# Mutations in a helical minibinder against an ADP-ribosylation factor 1-like protein

Target, ADP-ribosylation factor 1-like isoform X1: MGILFTKLFSSLLGNKEARILVLGLDNAGKTTILYRLQMGEVVSTIPTIGFNVETVQYNNIKFQVWDLGGQTSIRPYWRCYFPNTQAIIYVVDSSDTDRLVIAKEEFHAILEEEELRGAVVLIFANKQDLPGALDTAAVTEALELHKLKSRQWAIFKTSAIKGEGLFEGLDWLSNTLKSGSG

Starting minibinder, 63 residues: PSEEANKMIAVYLLQMIILQGDIMDALEELEEDPNNEDAQERLAAYQEAYEEARQMVEELAAQ

The two are predicted to dock like this:
Amino acid sequence: MGILFTKLFSSLLGNKEARILVLGLDNAGKTTILYRLQMGEVVSTIPTIGFNVETVQYNNIKFQVWDLGGQTSIRPYWRCYFPNTQAIIYVVDSSDTDRLVIAKEEFHAILEEEELRGAVVLIFANKQDLPGALDTAAVTEALELHKLKSRQWAIFKTSAIKGEGLFEGLDWLSNTLKSGSG
Amino acid sequence: PSEEANKMIAVYLLQMIILQGDIMDALEELEEDPNNEDAQERLAAYQEAYEEARQMVEELAAQ
């Protein structure tokens, strides 16, 4: 475990800021819980028209987290966060089929943005600890991930409450970012 | 912090980000119905997991 972790971070962090967009989280813009971890770092949010972005930063790791909910009229405000995004992590609730239908439409709409075409996509089929959670094949079909023709992507089973699957997904992401520079 | 510590910090930070959404969802359910026992139990479990991840980040950052 320790040796594997060393290789992951060397490839992900390098000497550059790792800009990763984290999507699919309801209410992500309504919380201040992560502010306690910002050791003097400024967390930027864009105030409220049903849209908020939270930056979680430690050293050269930067996650930009936002709630895609809200009206399509605010999509132009998303574009200020797209430049230099290397990866998109999309987190879905595997136990909530109604949310998957909504997630499909929002997910594919964000991927049409020109500035995000170079970003690889990592999907977490989360809440696998709950009964009734769909497996990755069912989530892949529900999100129509096979329609991602010109983009590297992968899906992993995760349970954030158990801390399961997240390392494996980030390991894939790190390796993919190293080999995808061509 | 060491390169090993920074890698685990990224994992724990991502765990915290995801749990934050779950915490907020449970809080919203409790706003609508404060006696929702399922939401109360989920909130407590999410907060415990969140605090454990946060402590790991601080311990790793101190290396």

The site centred on a hydrophobic patch formed by target strand residues Val56, Tyr58, Phe63, Ile89 and Phe124 and helical residues Ala160, Leu166, Phe167 and Leu170. The target's Asp26, Asn27 and Lys127 provided a polar edge. The first of the binder's two helices made most of the contacts. All structures and outcomes described here were computed, and none was confirmed by experiment.

## Round 1

The binder received alanine in place of Gly21, which had only grazed target Asp26. Computed binding went up, and the mutation was kept. The binder shifted, but Ala21 had no consistent partner, so the gain may have come from alanine's greater preference for a helix.

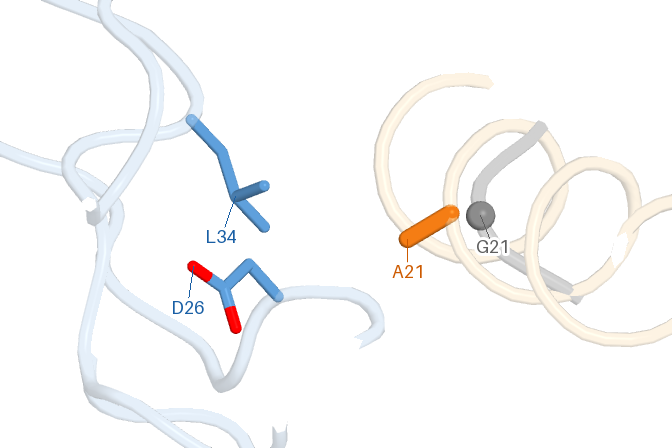
Alanine (orange) in place of binder Gly21 (gray), with target Asp26 and Leu34 (blue). Throughout, dashed lines are the polar contacts of just the one model drawn; only those that persist from model to model count as bonds in the text.

## Round 2

This round combined tryptophan in place of Leu19, leucine in place of Met24 and phenylalanine in place of Val57. Leu19 had rested against target Ala160 and Ile161, while Met24 and Val57 had brushed target Asn27 and Tyr58, respectively.

The variant was expected to be a much weaker binder than the best design so far. All three new side chains found partners, but the binder moved, losing Gln15's hydrogen bond to target Ala160 and Asp22's salt bridge with target Lys127. Added bulk may have displaced it, although no single mutation could be blamed.

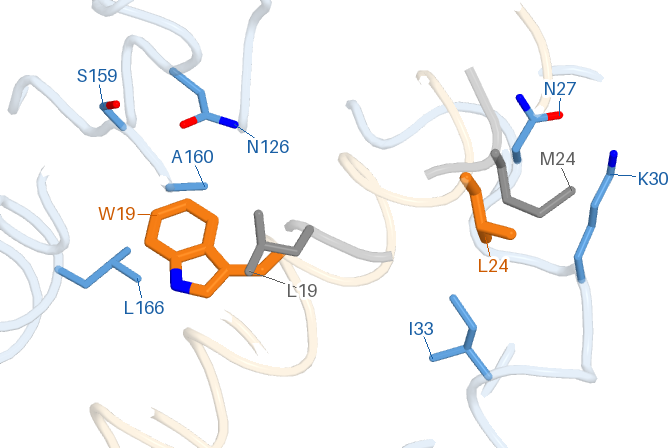
Tryptophan and leucine at binder positions 19 and 24, with target residues including Asn27, Lys30, Ala160 and Leu166.

## Round 3

Proline was tried in place of Leu19, the binder residue lying against target Ala160 and Ile161. Computed binding fell sharply. No reliable bound arrangement emerged, probably because proline lacks the backbone amide hydrogen needed in the middle of a helix.

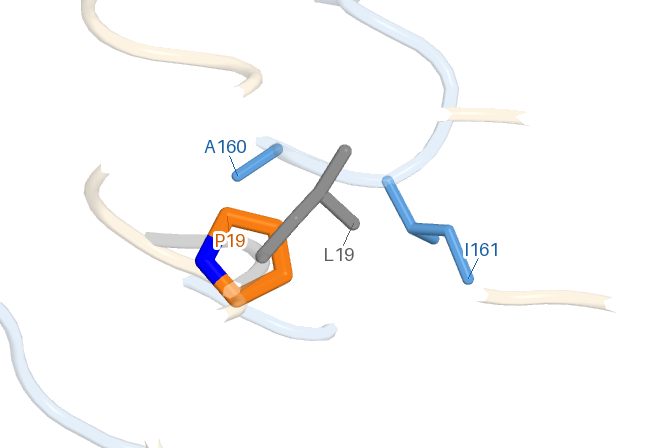
Proline in place of binder Leu19, with target Ala160 and Ile161.

## Round 4

The mutation was leucine in place of Ile17, which had contacted target Tyr35. By the model, this design was less likely to bind. Leu17 kept that partner, but the binder shifted and its Glu28 approached target Asp67. The altered branching may have changed the fit enough to bring these negative charges together.

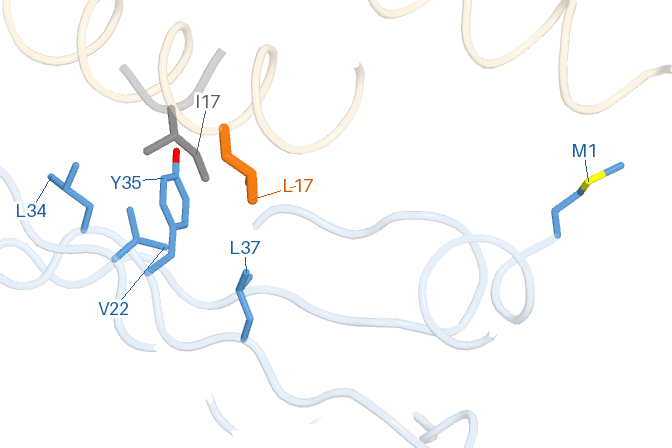
Leucine in place of binder Ile17, with target residues including Leu34, Tyr35 and Leu37.

## Round 5

Valine was put in place of Gln15, which had hydrogen-bonded to the backbone of target Ala160 and lain against target Leu166. Computed binding went down steeply. Val15 still touched Leu166, but the hydrogen bond disappeared and the binder moved. Glutamine's long, amide-tipped side chain probably anchored the helix in a way that short, nonpolar valine could not.

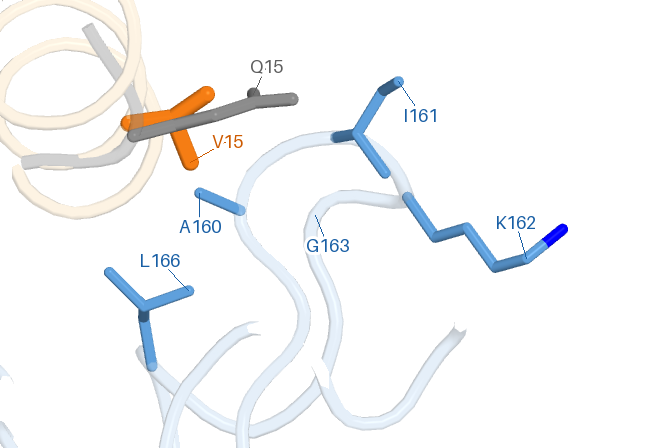
Valine in place of binder Gln15, with target Ala160 to Gly163 and Leu166.

## Round 6

This variant carried tyrosine in place of Ile9, a neighbour of target Tyr58. It was expected to be a weaker binder. The binder settled differently and Tyr9 made no lasting contact, suggesting that the larger ring fitted poorly where isoleucine had sat.

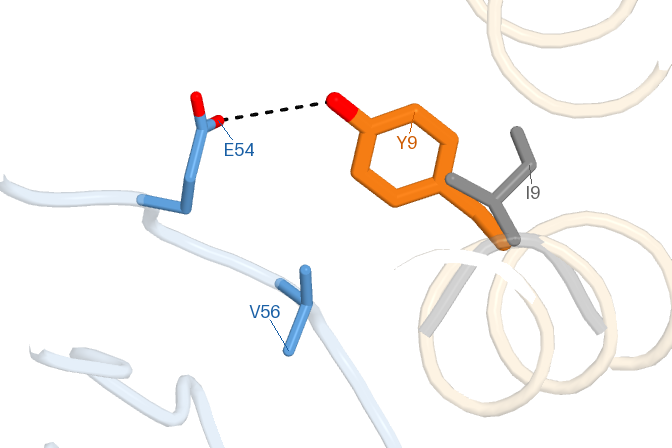
Tyrosine in place of binder Ile9, with target Glu54 and Val56 and the old binder overlaid on the new pose.

## Round 7

Serine was introduced in place of Lys7, which had leaned on target Leu8 and Phe167. The model rated the design more likely to bind, and it became the best design so far, carrying Ser7 and Ala21.

Ser7 touched target Leu8 and hydrogen-bonded to its backbone. As the binder shifted, its Asn6 gained a hydrogen bond to target Tyr58, and its Leu14 reached target Phe63. A small polar side chain plausibly let the helix sit closer to the target's N-terminal loop.

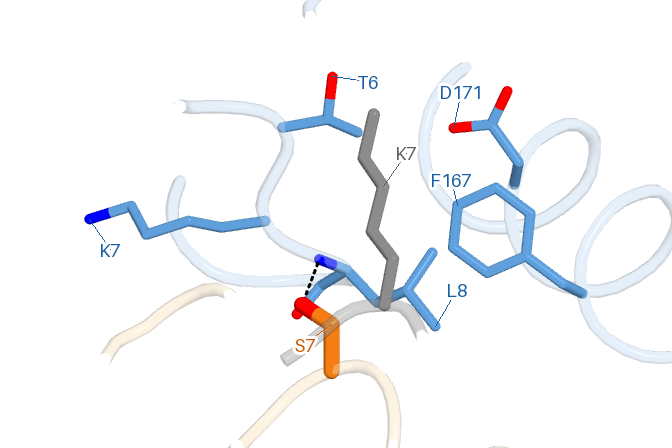
Serine in place of binder Lys7, with target residues including Leu8 and Phe167.

## Round 8

The binder took threonine in place of Leu14, glutamate in place of Gln15 and asparagine in place of Ala21. Leu14 had nestled among target Val22, Phe63, Ile89, Phe124 and Leu170. Gln15 had bonded to target Ala160, and Ala21 had come to rest on target Leu25.

Computed binding dropped far below the best design so far. The model could not place the binder reliably, perhaps because the mutations put polar and charged groups against a largely hydrophobic surface.

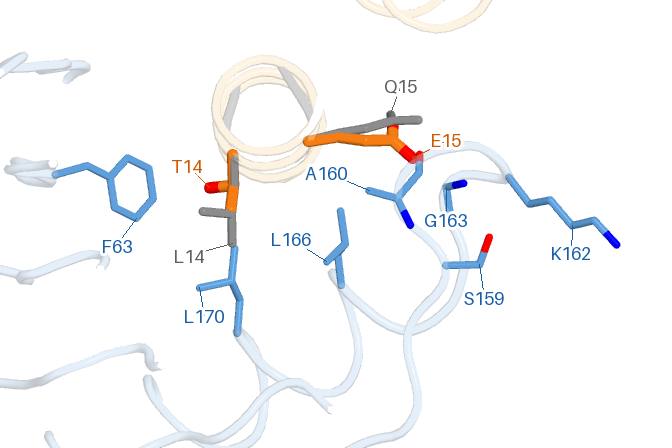
Threonine and glutamate at binder positions 14 and 15, overlaid on the earlier pose, with target residues including Phe63, Ala160 and Leu170.

## Round 9

The mutations were valine in place of Pro1, asparagine in place of Val11 and tryptophan in place of Leu13. Pro1 had skimmed target Tyr58, Val11 had met target Leu166 and Phe167, and Leu13 had covered target Val56 and Tyr58.

By the model, binding became much less likely. No dependable complex was predicted. Polarity at position 11 or crowding at position 13 could have contributed, but their effects were not separated.

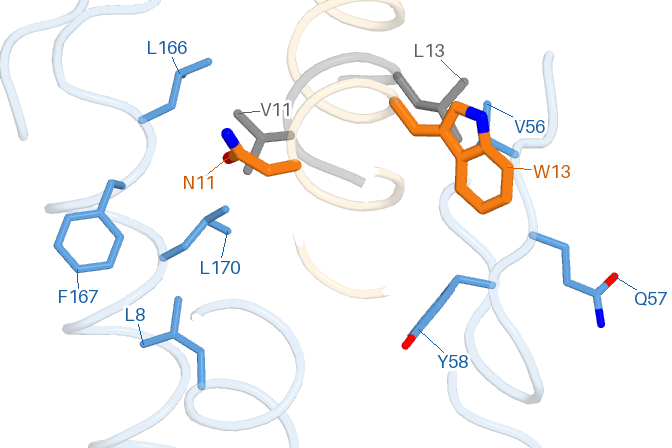
Asparagine and tryptophan at binder positions 11 and 13, with target residues including Val56, Tyr58, Leu166 and Phe167.

## Round 10

This round brought valine in place of Ala10, arginine in place of Val11 and phenylalanine in place of Met24. Ala10 had lightly touched target Ile61, Phe63 and Leu170. Val11 had contacted target Leu166 and Phe167, and Met24 had adjoined target Thr31.

A much weaker binder was expected. Its position was too uncertain to assign contacts. Placing a long, charged arginine against hydrophobic residues was one plausible cause.

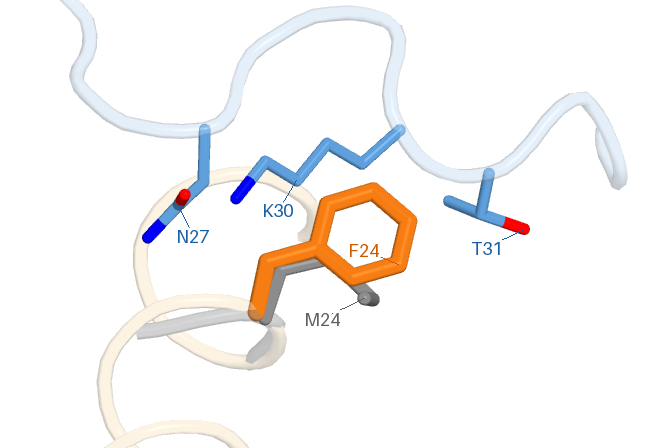
Phenylalanine in place of binder Met24, overlaid on the earlier pose, with target Asn27, Lys30 and Thr31.

## Round 11

The variant had arginine in place of Ser7, glycine in place of Ala21 and glutamate in place of Ala61. The old residues had, respectively, hydrogen-bonded to target Leu8, rested on target Leu25 and grazed target Met39.

Computed binding went down markedly. Arg7 lay against target Phe167 without serine's hydrogen bond, Gly21 only brushed target Asp26, and Glu61 had no regular partner. Undoing both earlier gains probably contributed.

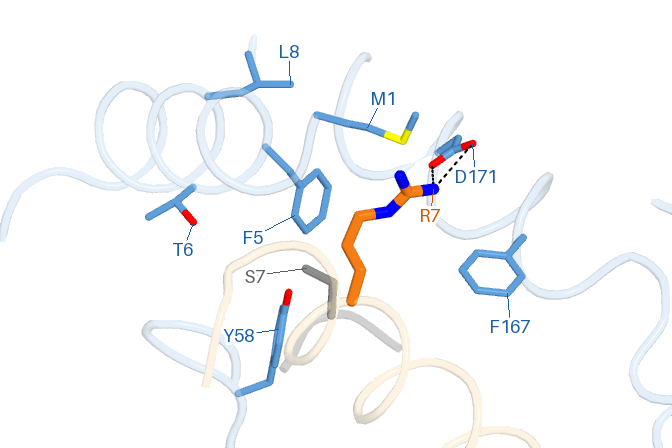
Arginine in place of binder Ser7, with target residues including Leu8 and Phe167.

## Round 12

Methionine was tried in place of Ile9, which had abutted target Tyr58. The design was less likely to bind, by the model. Met9 preserved that contact, but binder Val11 lost target Leu166. Flexible methionine may have supported the local packing less firmly than isoleucine.

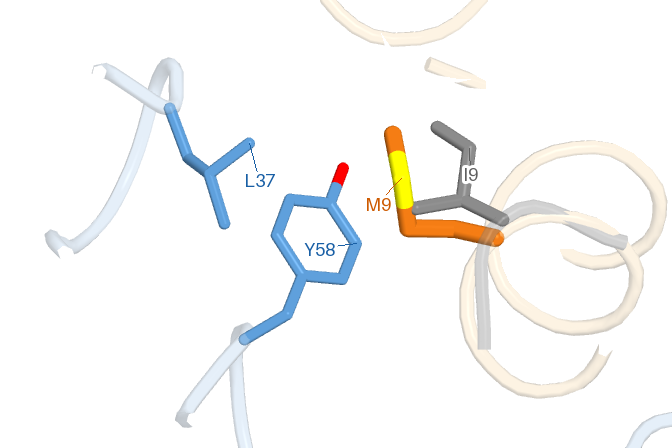
Methionine in place of binder Ile9, with target Leu37 and Tyr58.

## Round 13

The binder received leucine in place of Ile9, again beside target Tyr58. Computed binding declined sharply. Leu9 still reached Tyr58, but binder Val11 and Ile18 lost target Leu166 and Leu25, respectively, and contacts with the target's N-terminal loop rearranged. All three replacements of Ile9 suggested a preference for its β-branched shape, although the contacts did not explain the size of this loss.

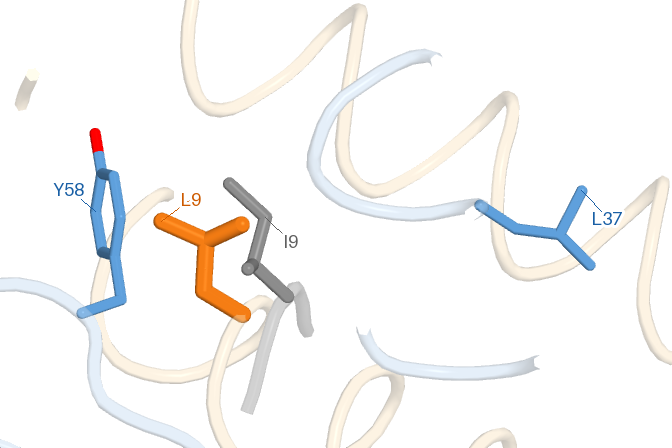
Leucine in place of binder Ile9, with target Leu37 and Tyr58.

## Round 14

This round combined glutamine in place of Asn6, isoleucine in place of Ala10 and lysine in place of Arg54. Asn6 had hydrogen-bonded to target Tyr58, Ala10 had scarcely reached target Ile61, Phe63 and Leu170, and Arg54 had lacked a consistent partner.

The variant was expected to be a stronger binder, and all three mutations were carried forward. Gln6 hydrogen-bonded to target Asn59, Ile10 fitted against target Phe9, Tyr58 and Phe63, and Lys54 stayed unengaged. Fuller packing in this aromatic cluster was a plausible reason, but no mutation was tested alone.

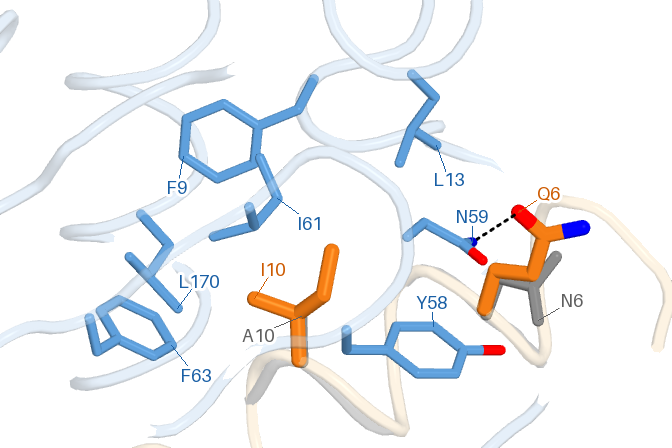
Glutamine and isoleucine at binder positions 6 and 10, with target residues including Phe9, Tyr58, Asn59 and Phe63.

## Round 15

The mutations were phenylalanine in place of Val11, glycine in place of Ala21 and glutamate in place of Ala44. Val11 had sat against target Phe167 and Leu170, and Ala21 against target Leu25, while Ala44 had made no lasting contact.

The model judged binding far less likely. The binder shifted, Phe11 and Glu44 found no steady partners, and Gly21 merely skimmed the target. An oversized ring and a more flexible helix may both have played a part.

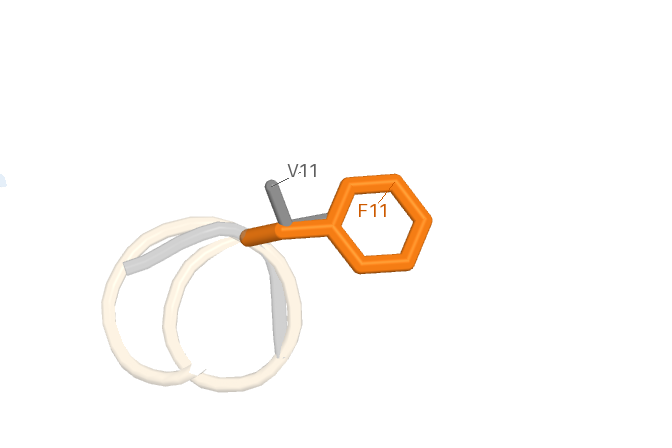
Phenylalanine in place of binder Val11, with the old binder overlaid on the new pose and no target residue near enough to draw.

## Round 16

Aspartate was put in place of Glu28, which had hydrogen-bonded to target Asn27. Computed binding went down. Asp28 only grazed target Asn27 and Lys30, and binder Ile18 and Gln20 lost contacts as well. With the charge unchanged, the shorter side chain probably lacked the reach for the hydrogen bond.

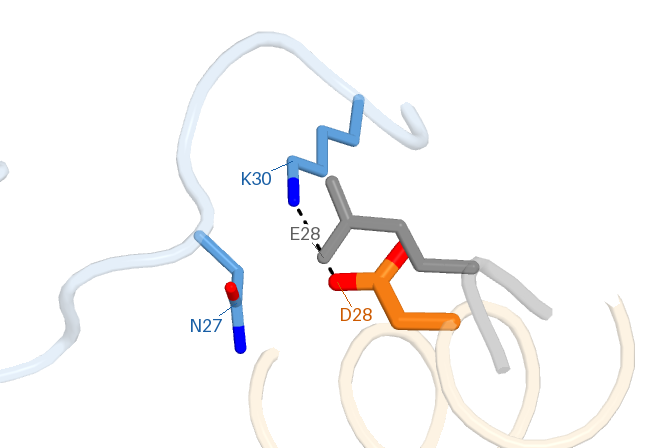
Aspartate in place of binder Glu28, with target Asn27 and Lys30.

## The final design and what the target favored

The best design overall came from round 14: PSEEAQSMIIVYLLQMIILQADIMDALEELEEDPNNEDAQERLAAYQEAYEEAKQMVEELAAQ

It carried Gln6, Ser7, Ile10, Ala21 and Lys54, and was expected to be a much stronger binder than the starting design.

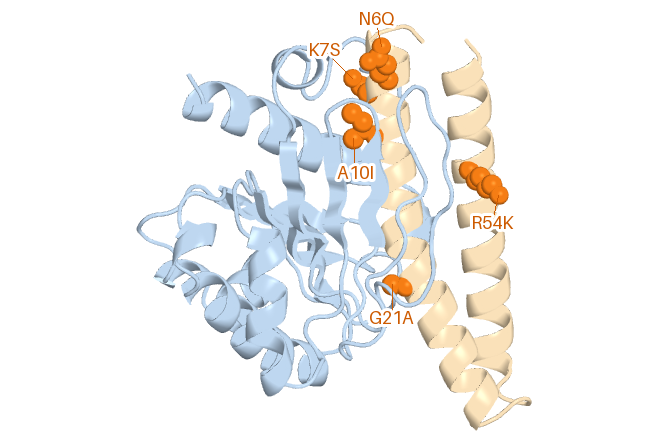
The final complex, with the target pale blue, the binder pale orange and side chains changed from the start as orange spheres.

The predictions favored an unbroken helix presenting aliphatic side chains to the target's hydrophobic patch. Binder Ile10, Val11, Leu13, Leu14, Ile17 and Ile18 formed that face, flanked by Ile9 on target Tyr58 and Leu19 on target Ala160 and Ile161. Shape mattered, since isoleucine outperformed leucine at both 9 and 17. Alanine was preferred to glycine at 21, and serine to lysine at 7.

Around this core, the model favored polar groups of suitable reach: binder Ser7 and Gln15 for the backbones of target Leu8 and Ala160, and binder Glu28 for target Asn27. Binder Asp22 paired with target Lys127 but was never varied.

The predictions argued against proline at binder position 19, replacing Ile9, removing the amide of Gln15 or shortening Glu28. Less certainly, because these mutations came in groups, they also disfavored polar residues at 11 and 14 and large aromatic rings at 11, 13 and 19.